Mutations in a minibinder against a Bacteroidota glyoxalase family protein

The target is a glyoxalase family protein from Bacteroidota: MQIKTLTPNLMVNNVAETIMYYNSILGFELVQTVPETPPYDWAMVSTDGLALMFQSVDSMKTEFKPLEQQATGGGLSFYLRVEGVEDLYEKLKGKVTVVNDLKESFYGMTEFSIQDLNGFVLTFAENLNPSVATESSKETEQN

The starting binder has 64 residues: GPYSYKEQRYYLIYLYGAYQDLIEALKKAGASATTIALVKQAMKEELQAFKTEQRRLEEEAAAQ

Predicted starting complex, target first:
Amino acid sequence: MQIKTLTPNLMVNNVAETIMYYNSILGFELVQTVPETPPYDWAMVSTDGLALMFQSVDSMKTEFKPLEQQATGGGLSFYLRVEGVEDLYEKLKGKVTVVNDLKESFYGMTEFSIQDLNGFVLTFAENLNPSVATESSKETEQN
Amino acid sequence: GPYSYKEQRYYLIYLYGAYQDLIEALKKAGASATTIALVKQAMKEELQAFKTEQRRLEEEAAAQ
């Protein structure tokens, strides 16, 4: 058995608003909706072959009974490896809910996190300093 | 009659996935960027064709 792809299907309060949000913050483009005209039950969006789906609360809870008591955005976060994380942070700060400000981790990743309009947490990360461990060793060698 | 919203979603998921599988296989086979672009265009046309057929079925049902 081999898993070929993973396409997250997010339960959202308003599909049309979520399409616009993800286009605005990350440049995801619309692939298709159901139905063709609003109000939408579902949409697929993509960027560079990476796809996400959004399904309305009522539609998703009807389809999947175990989700009946689930709030949007709960119990899940996304970790996105990106290029241009600093520029993205500058673009988004002041426009979105930032839950962790931009910082460098001890393993060399520059990261920040936001919460989207439905409560989902997204972390954006880029390796801007592959020499973090080497820098620590260099500082120790100084007299 | 027209397809339910659930039937439409699962068909569109299938259709998108089938084209992504084809594109991946073509890239592994060394297909040109022009060939990949033609397949992406074919996907867009097929997604539109499904939308057009669903609209036709909905109009037909409403006329009964």

Nothing here is measured in a lab; every structure and every effect is a computed prediction.

The first design puts Q8→I, L12→T, L47→S and R55→S into the starting binder, the initial reference, and ranks far lower. In the reference, helix 1 residues Q8 and L12 cover target V34, Q32 and W42, while R55 on helix 2 forms a salt bridge with target E36. The mutant cannot be placed reliably, so the responsible change is unknown.

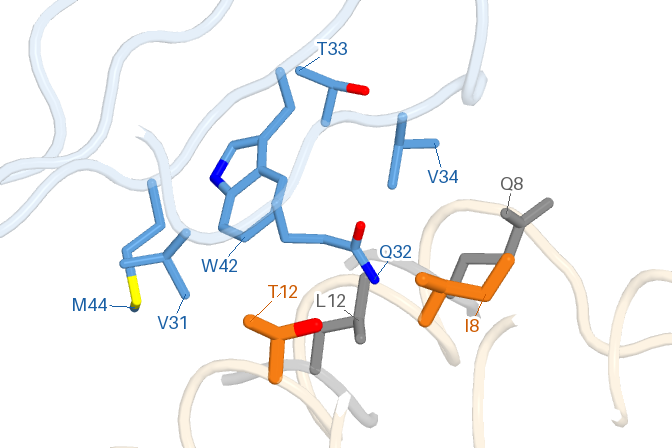
L12→T and Q8→I near target Q32, V34 and W42, with old side chains gray, new ones orange and target residues blue. These views use one predicted model apiece and draw its polar contacts as dashes; a bond that most other predictions lack is treated as absent in the text.

Together, Y5→K, Q8→W, I13→F and L47→I are predicted to be very damaging. Binder I13 originally rests against target W42 and M53. A phenyl ring might crowd that hydrophobic patch, but there is no trustworthy complex to check this against.

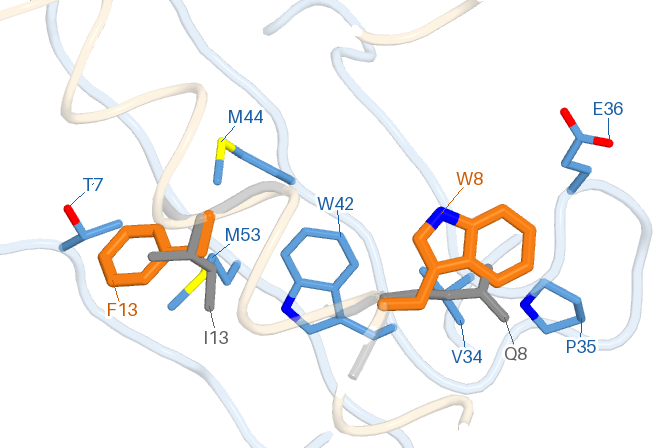
I13→F and Q8→W near target V34, W42 and M53.

With K6→N and R9→K, the design scores below the reference. Both original residues meet target E63, and R9 also lies along target V34, W42 and Q55. The new binding geometry is uncertain, though asparagine removes a positive charge near the target glutamate.

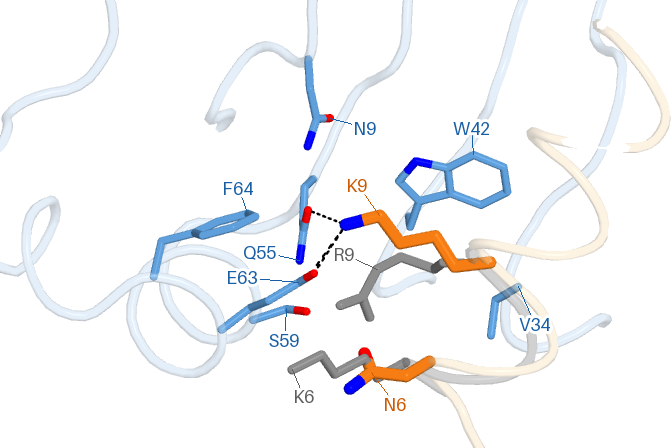
R9→K and K6→N beside target W42, Q55 and E63.

Y5→L and L12→T are predicted to be tolerated, ranking about level with the reference, and are not kept. Leucine still touches target V34 and P35 but loses D41, threonine retains target Q32 and W42, and binder Y16 gains target S46. Smaller side chains apparently supply enough packing here.

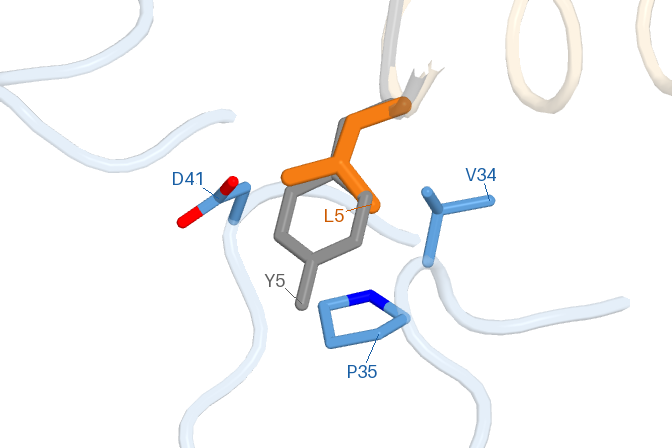
Y5→L beside target V34, P35 and D41.

Pairing Y5→F with K6→E comes out behind in the prediction. Binder position 5 loses its hydroxyl, and position 6 reverses its charge next to target E63. Repulsion is plausible, although the model settles on no dependable arrangement.

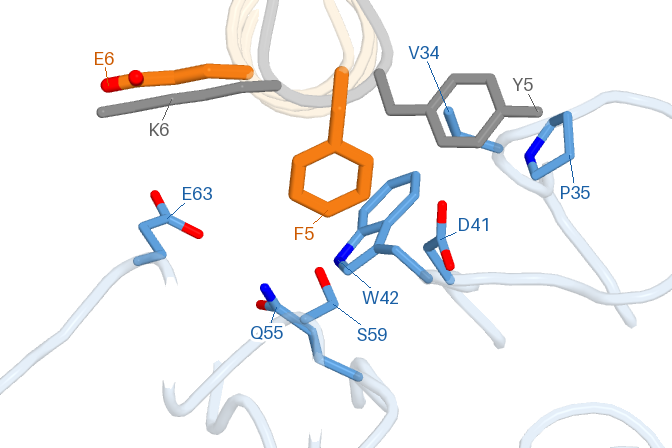
Y5→F and K6→E near target P35, D41 and E63.

A design carrying Y5→W, K6→R, Q8→Y and R9→F scores far below the reference. It adds bulky rings at three positions that border target V34 and removes the charge that pairs with target E63. Where the rings would settle is unresolved.

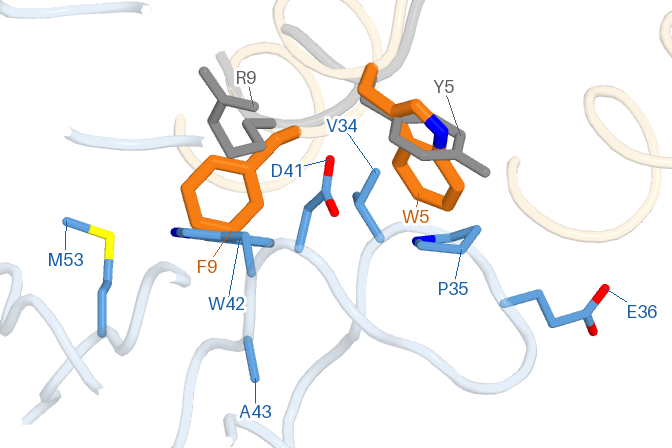
R9→F and Y5→W, overlaid on the reference pose, near target V34, D41 and W42.

Y5→I with R9→S ranks far lower. Serine is short and neutral, so it probably replaces neither the arginine's packing against target W42 nor its salt bridge to target E63. The new contacts are too uncertain to confirm this, and Y5→I may contribute.

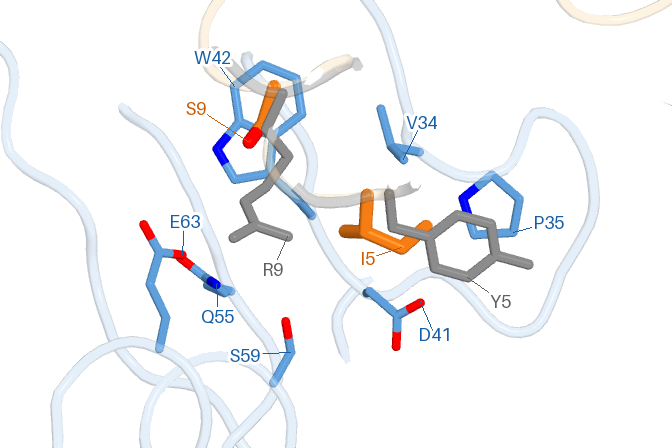
R9→S and Y5→I near target V34, W42 and E63.

S4→P and K51→T are predicted to be advantageous, and this design becomes the reference. Binder position 4 lies in a loop and makes no lasting target contact in either form. On helix 2, T51 keeps target E36 and adds target Q32. Binder Q48 and T52 also gain hydrogen bonds to E36, and R55 now packs against it. The shorter side chain may let the helix settle around this glutamate, though the proline's share cannot be separated.

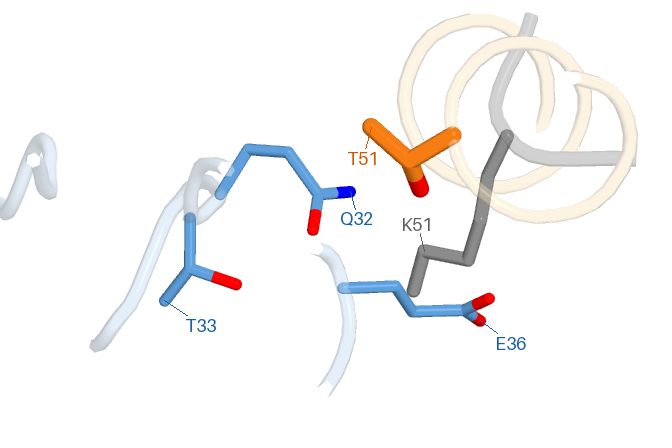
K51→T beside target Q32, T33 and E36.

Adding Q8→T, D21→H, Q48→F and R55→P leaves the design far behind in the prediction. The replaced residues supply salt bridges from D21 to target K4 and from R55 to target E36, plus Q48's hydrogen bond to E36. No reliable complex emerges, but the replacements look ill suited to those bonds, and proline can distort a helix.

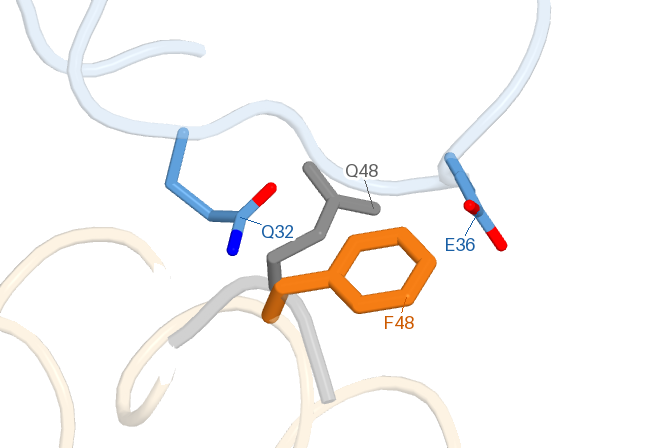
Q48→F beside target Q32 and E36.

The combination Y5→D, T51→A, T52→D and R55→G ranks lower. One new aspartate sits near target D41, and the other near target E36, where T52 had a hydrogen bond. Glycine gives up the salt bridge to E36, and binder Y10 stops packing against target E63. Placing acids beside acids probably contributes to the decline.

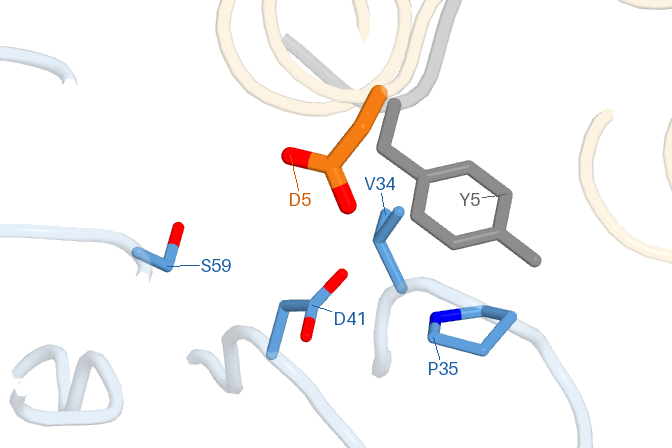
Y5→D beside target V34, P35 and D41.

With Y5→R, R9→K, T51→K and T52→S, the design scores below the reference. Binder R5 gains a salt bridge to target D41, while K9 and K51 gain hydrogen bonds to target Q55 and Q32, respectively. However, target E36 loses its hydrogen bond from position 52 and its packing with binder R55. These losses may outweigh the gains.

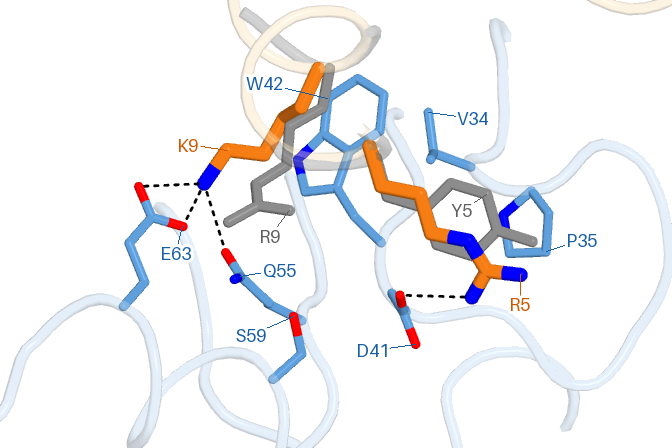
R9→K and Y5→R near target D41, W42, Q55 and E63.

D21→Y and Q48→H are predicted to be damaging. Tyrosine drops the salt bridge to target K4 and finds no steady partner, while histidine only grazes target Q32 and E36, losing the hydrogen bond to the latter. New packing by binder R9 and R55 apparently fails to compensate.

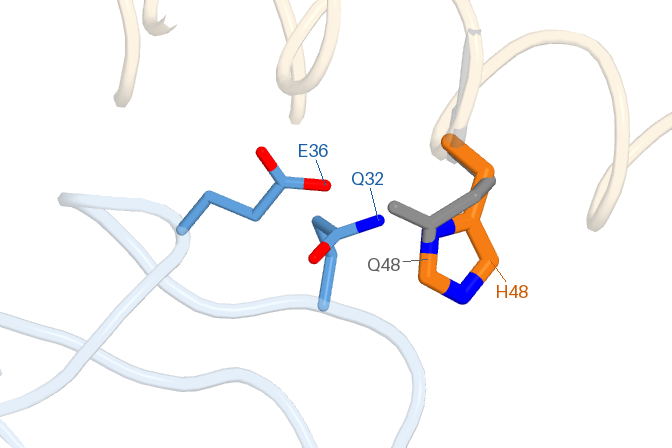
Q48→H beside target Q32 and E36.

Introducing Y5→F, K6→Y, Y10→A and L12→E gives a design that ranks far lower. Alanine cannot reproduce binder Y10's hydrogen bond to target E63, and glutamate puts a charge where L12 lay against target W42. Either could matter, but the mutant's placement is uncertain.

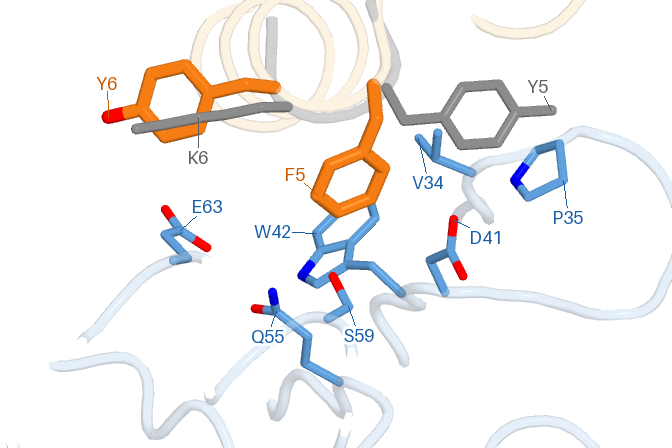
Y5→F and K6→Y near target P35, D41 and E63.

R9→W with T52→R scores about the same as the reference and is not carried forward. Tryptophan trades the salt bridge to target E63 for broader packing across target V34, D41, W42 and Q55. Binder R52 forms a salt bridge with target E36, while Q48 loses its hydrogen bond there. Gains and losses seem to balance.

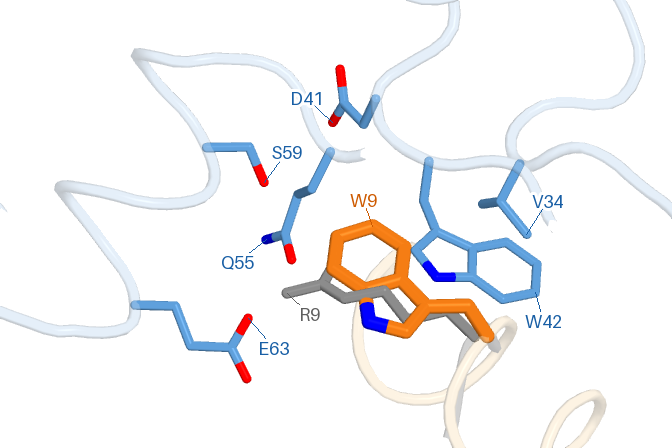
R9→W among target V34, D41, W42 and Q55.

L47→A and T52→E come out far behind in the prediction. Alanine sits against target Q32, which the leucine only brushed, whereas glutamate replaces a hydrogen bond to target E36 with a nearby like charge. Repulsion is the likelier cause, echoing the design containing T52→D.

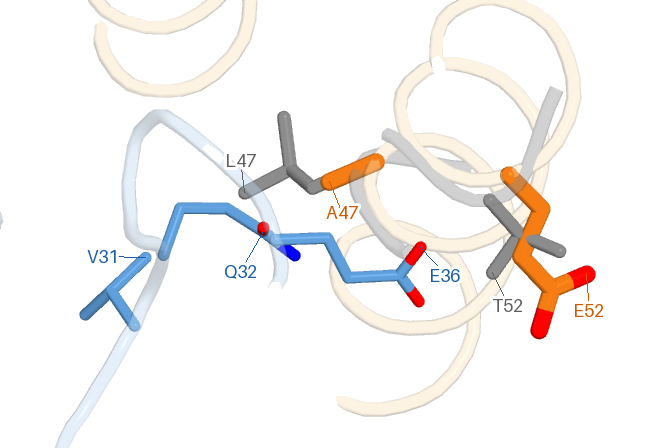
T52→E and L47→A near target V31, Q32 and E36.

The design with K6→V and R9→K ranks higher and becomes the reference. Valine maintains contact with target E63. Lysine keeps the packing against target W42 and the salt bridge to E63, and adds a hydrogen bond to target Q55. Since R9→K also appears in two earlier designs that rank lower, the accompanying mutations evidently matter.

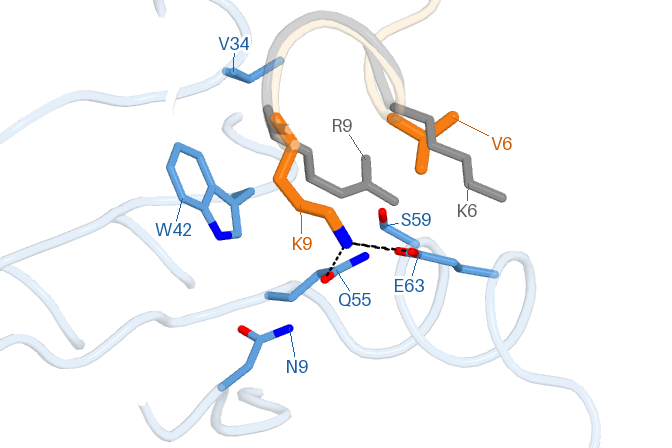
R9→K and K6→V beside target W42, Q55 and E63.

Y5→R, A33→E, T35→E and R55→A come out ahead in the prediction, and all four pass into the reference. Arginine preserves the packing against target V34 and P35 and adds a salt bridge to target D41. Alanine touches target E36, as R55 did in the preceding reference, and neither glutamate has a steady target contact. The new salt bridge is the most visible explanation, but it is not isolated, and Y5→R also occurs in an earlier design that ranks lower.

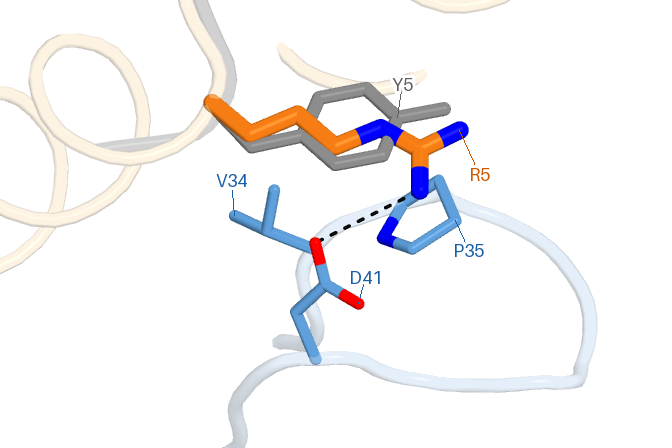
Y5→R beside target V34, P35 and D41.

K9→R with L47→M scores below this reference. Arginine keeps target W42 and E63 and adds V34, but its hydrogen bond goes to target S59 instead of Q55. Methionine lies against target V31 and Q32, without the backbone hydrogen bond that L47 makes to Q32 in the reference. Either lost bond could account for the drop.

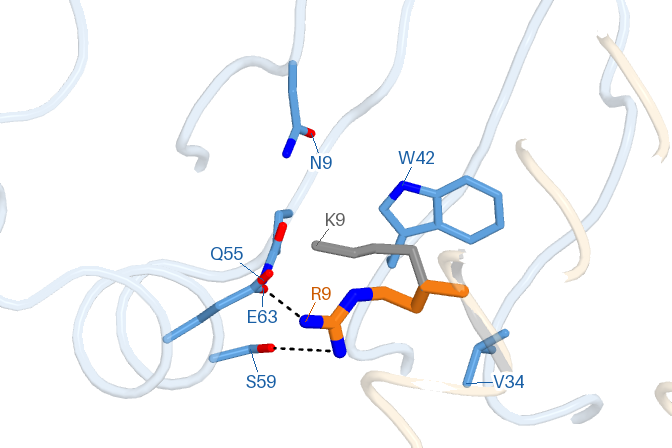
K9→R near target W42, Q55, S59 and E63.

The best design carries S4→P, Y5→R, K6→V, R9→K, A33→E, T35→E, K51→T and R55→A. It ranks far higher than the start, and its interface is predicted with confidence.

Its sequence is: GPYPRVEQKYYLIYLYGAYQDLIEALKKAGASETEIALVKQAMKEELQAFTTEQARLEEEAAAQ

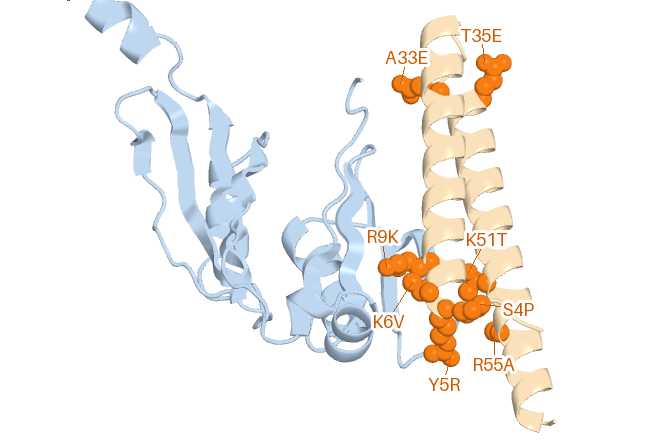
The whole final complex, with the target pale blue, the binder pale orange and side chains that differ from the start as orange spheres.

Against this target, the predictions favor a binder whose first helix combines hydrophobic packing with complementary charges. Binder L12, I13 and Y16 cover the target strands around V31, W42, M44 and M53, with threonine tolerated at position 12. Around them, the favored design has arginine at 5 for target D41, lysine at 9 for target Q55 and E63, valine at 6 and tyrosine at 10 against E63, and aspartate at 21 for target K4.

On helix 2, the predictions favor hydrogen bond donors at binder positions 48 and 52 facing target E36, with a compact threonine at 51; alanine can suffice at 55. They disfavor designs that put acids at binder positions 5, 6 or 52, shrink position 9 to serine, or give up the polar contacts at 21 and 48. Because every design changes several residues, these preferences for individual positions remain inferences.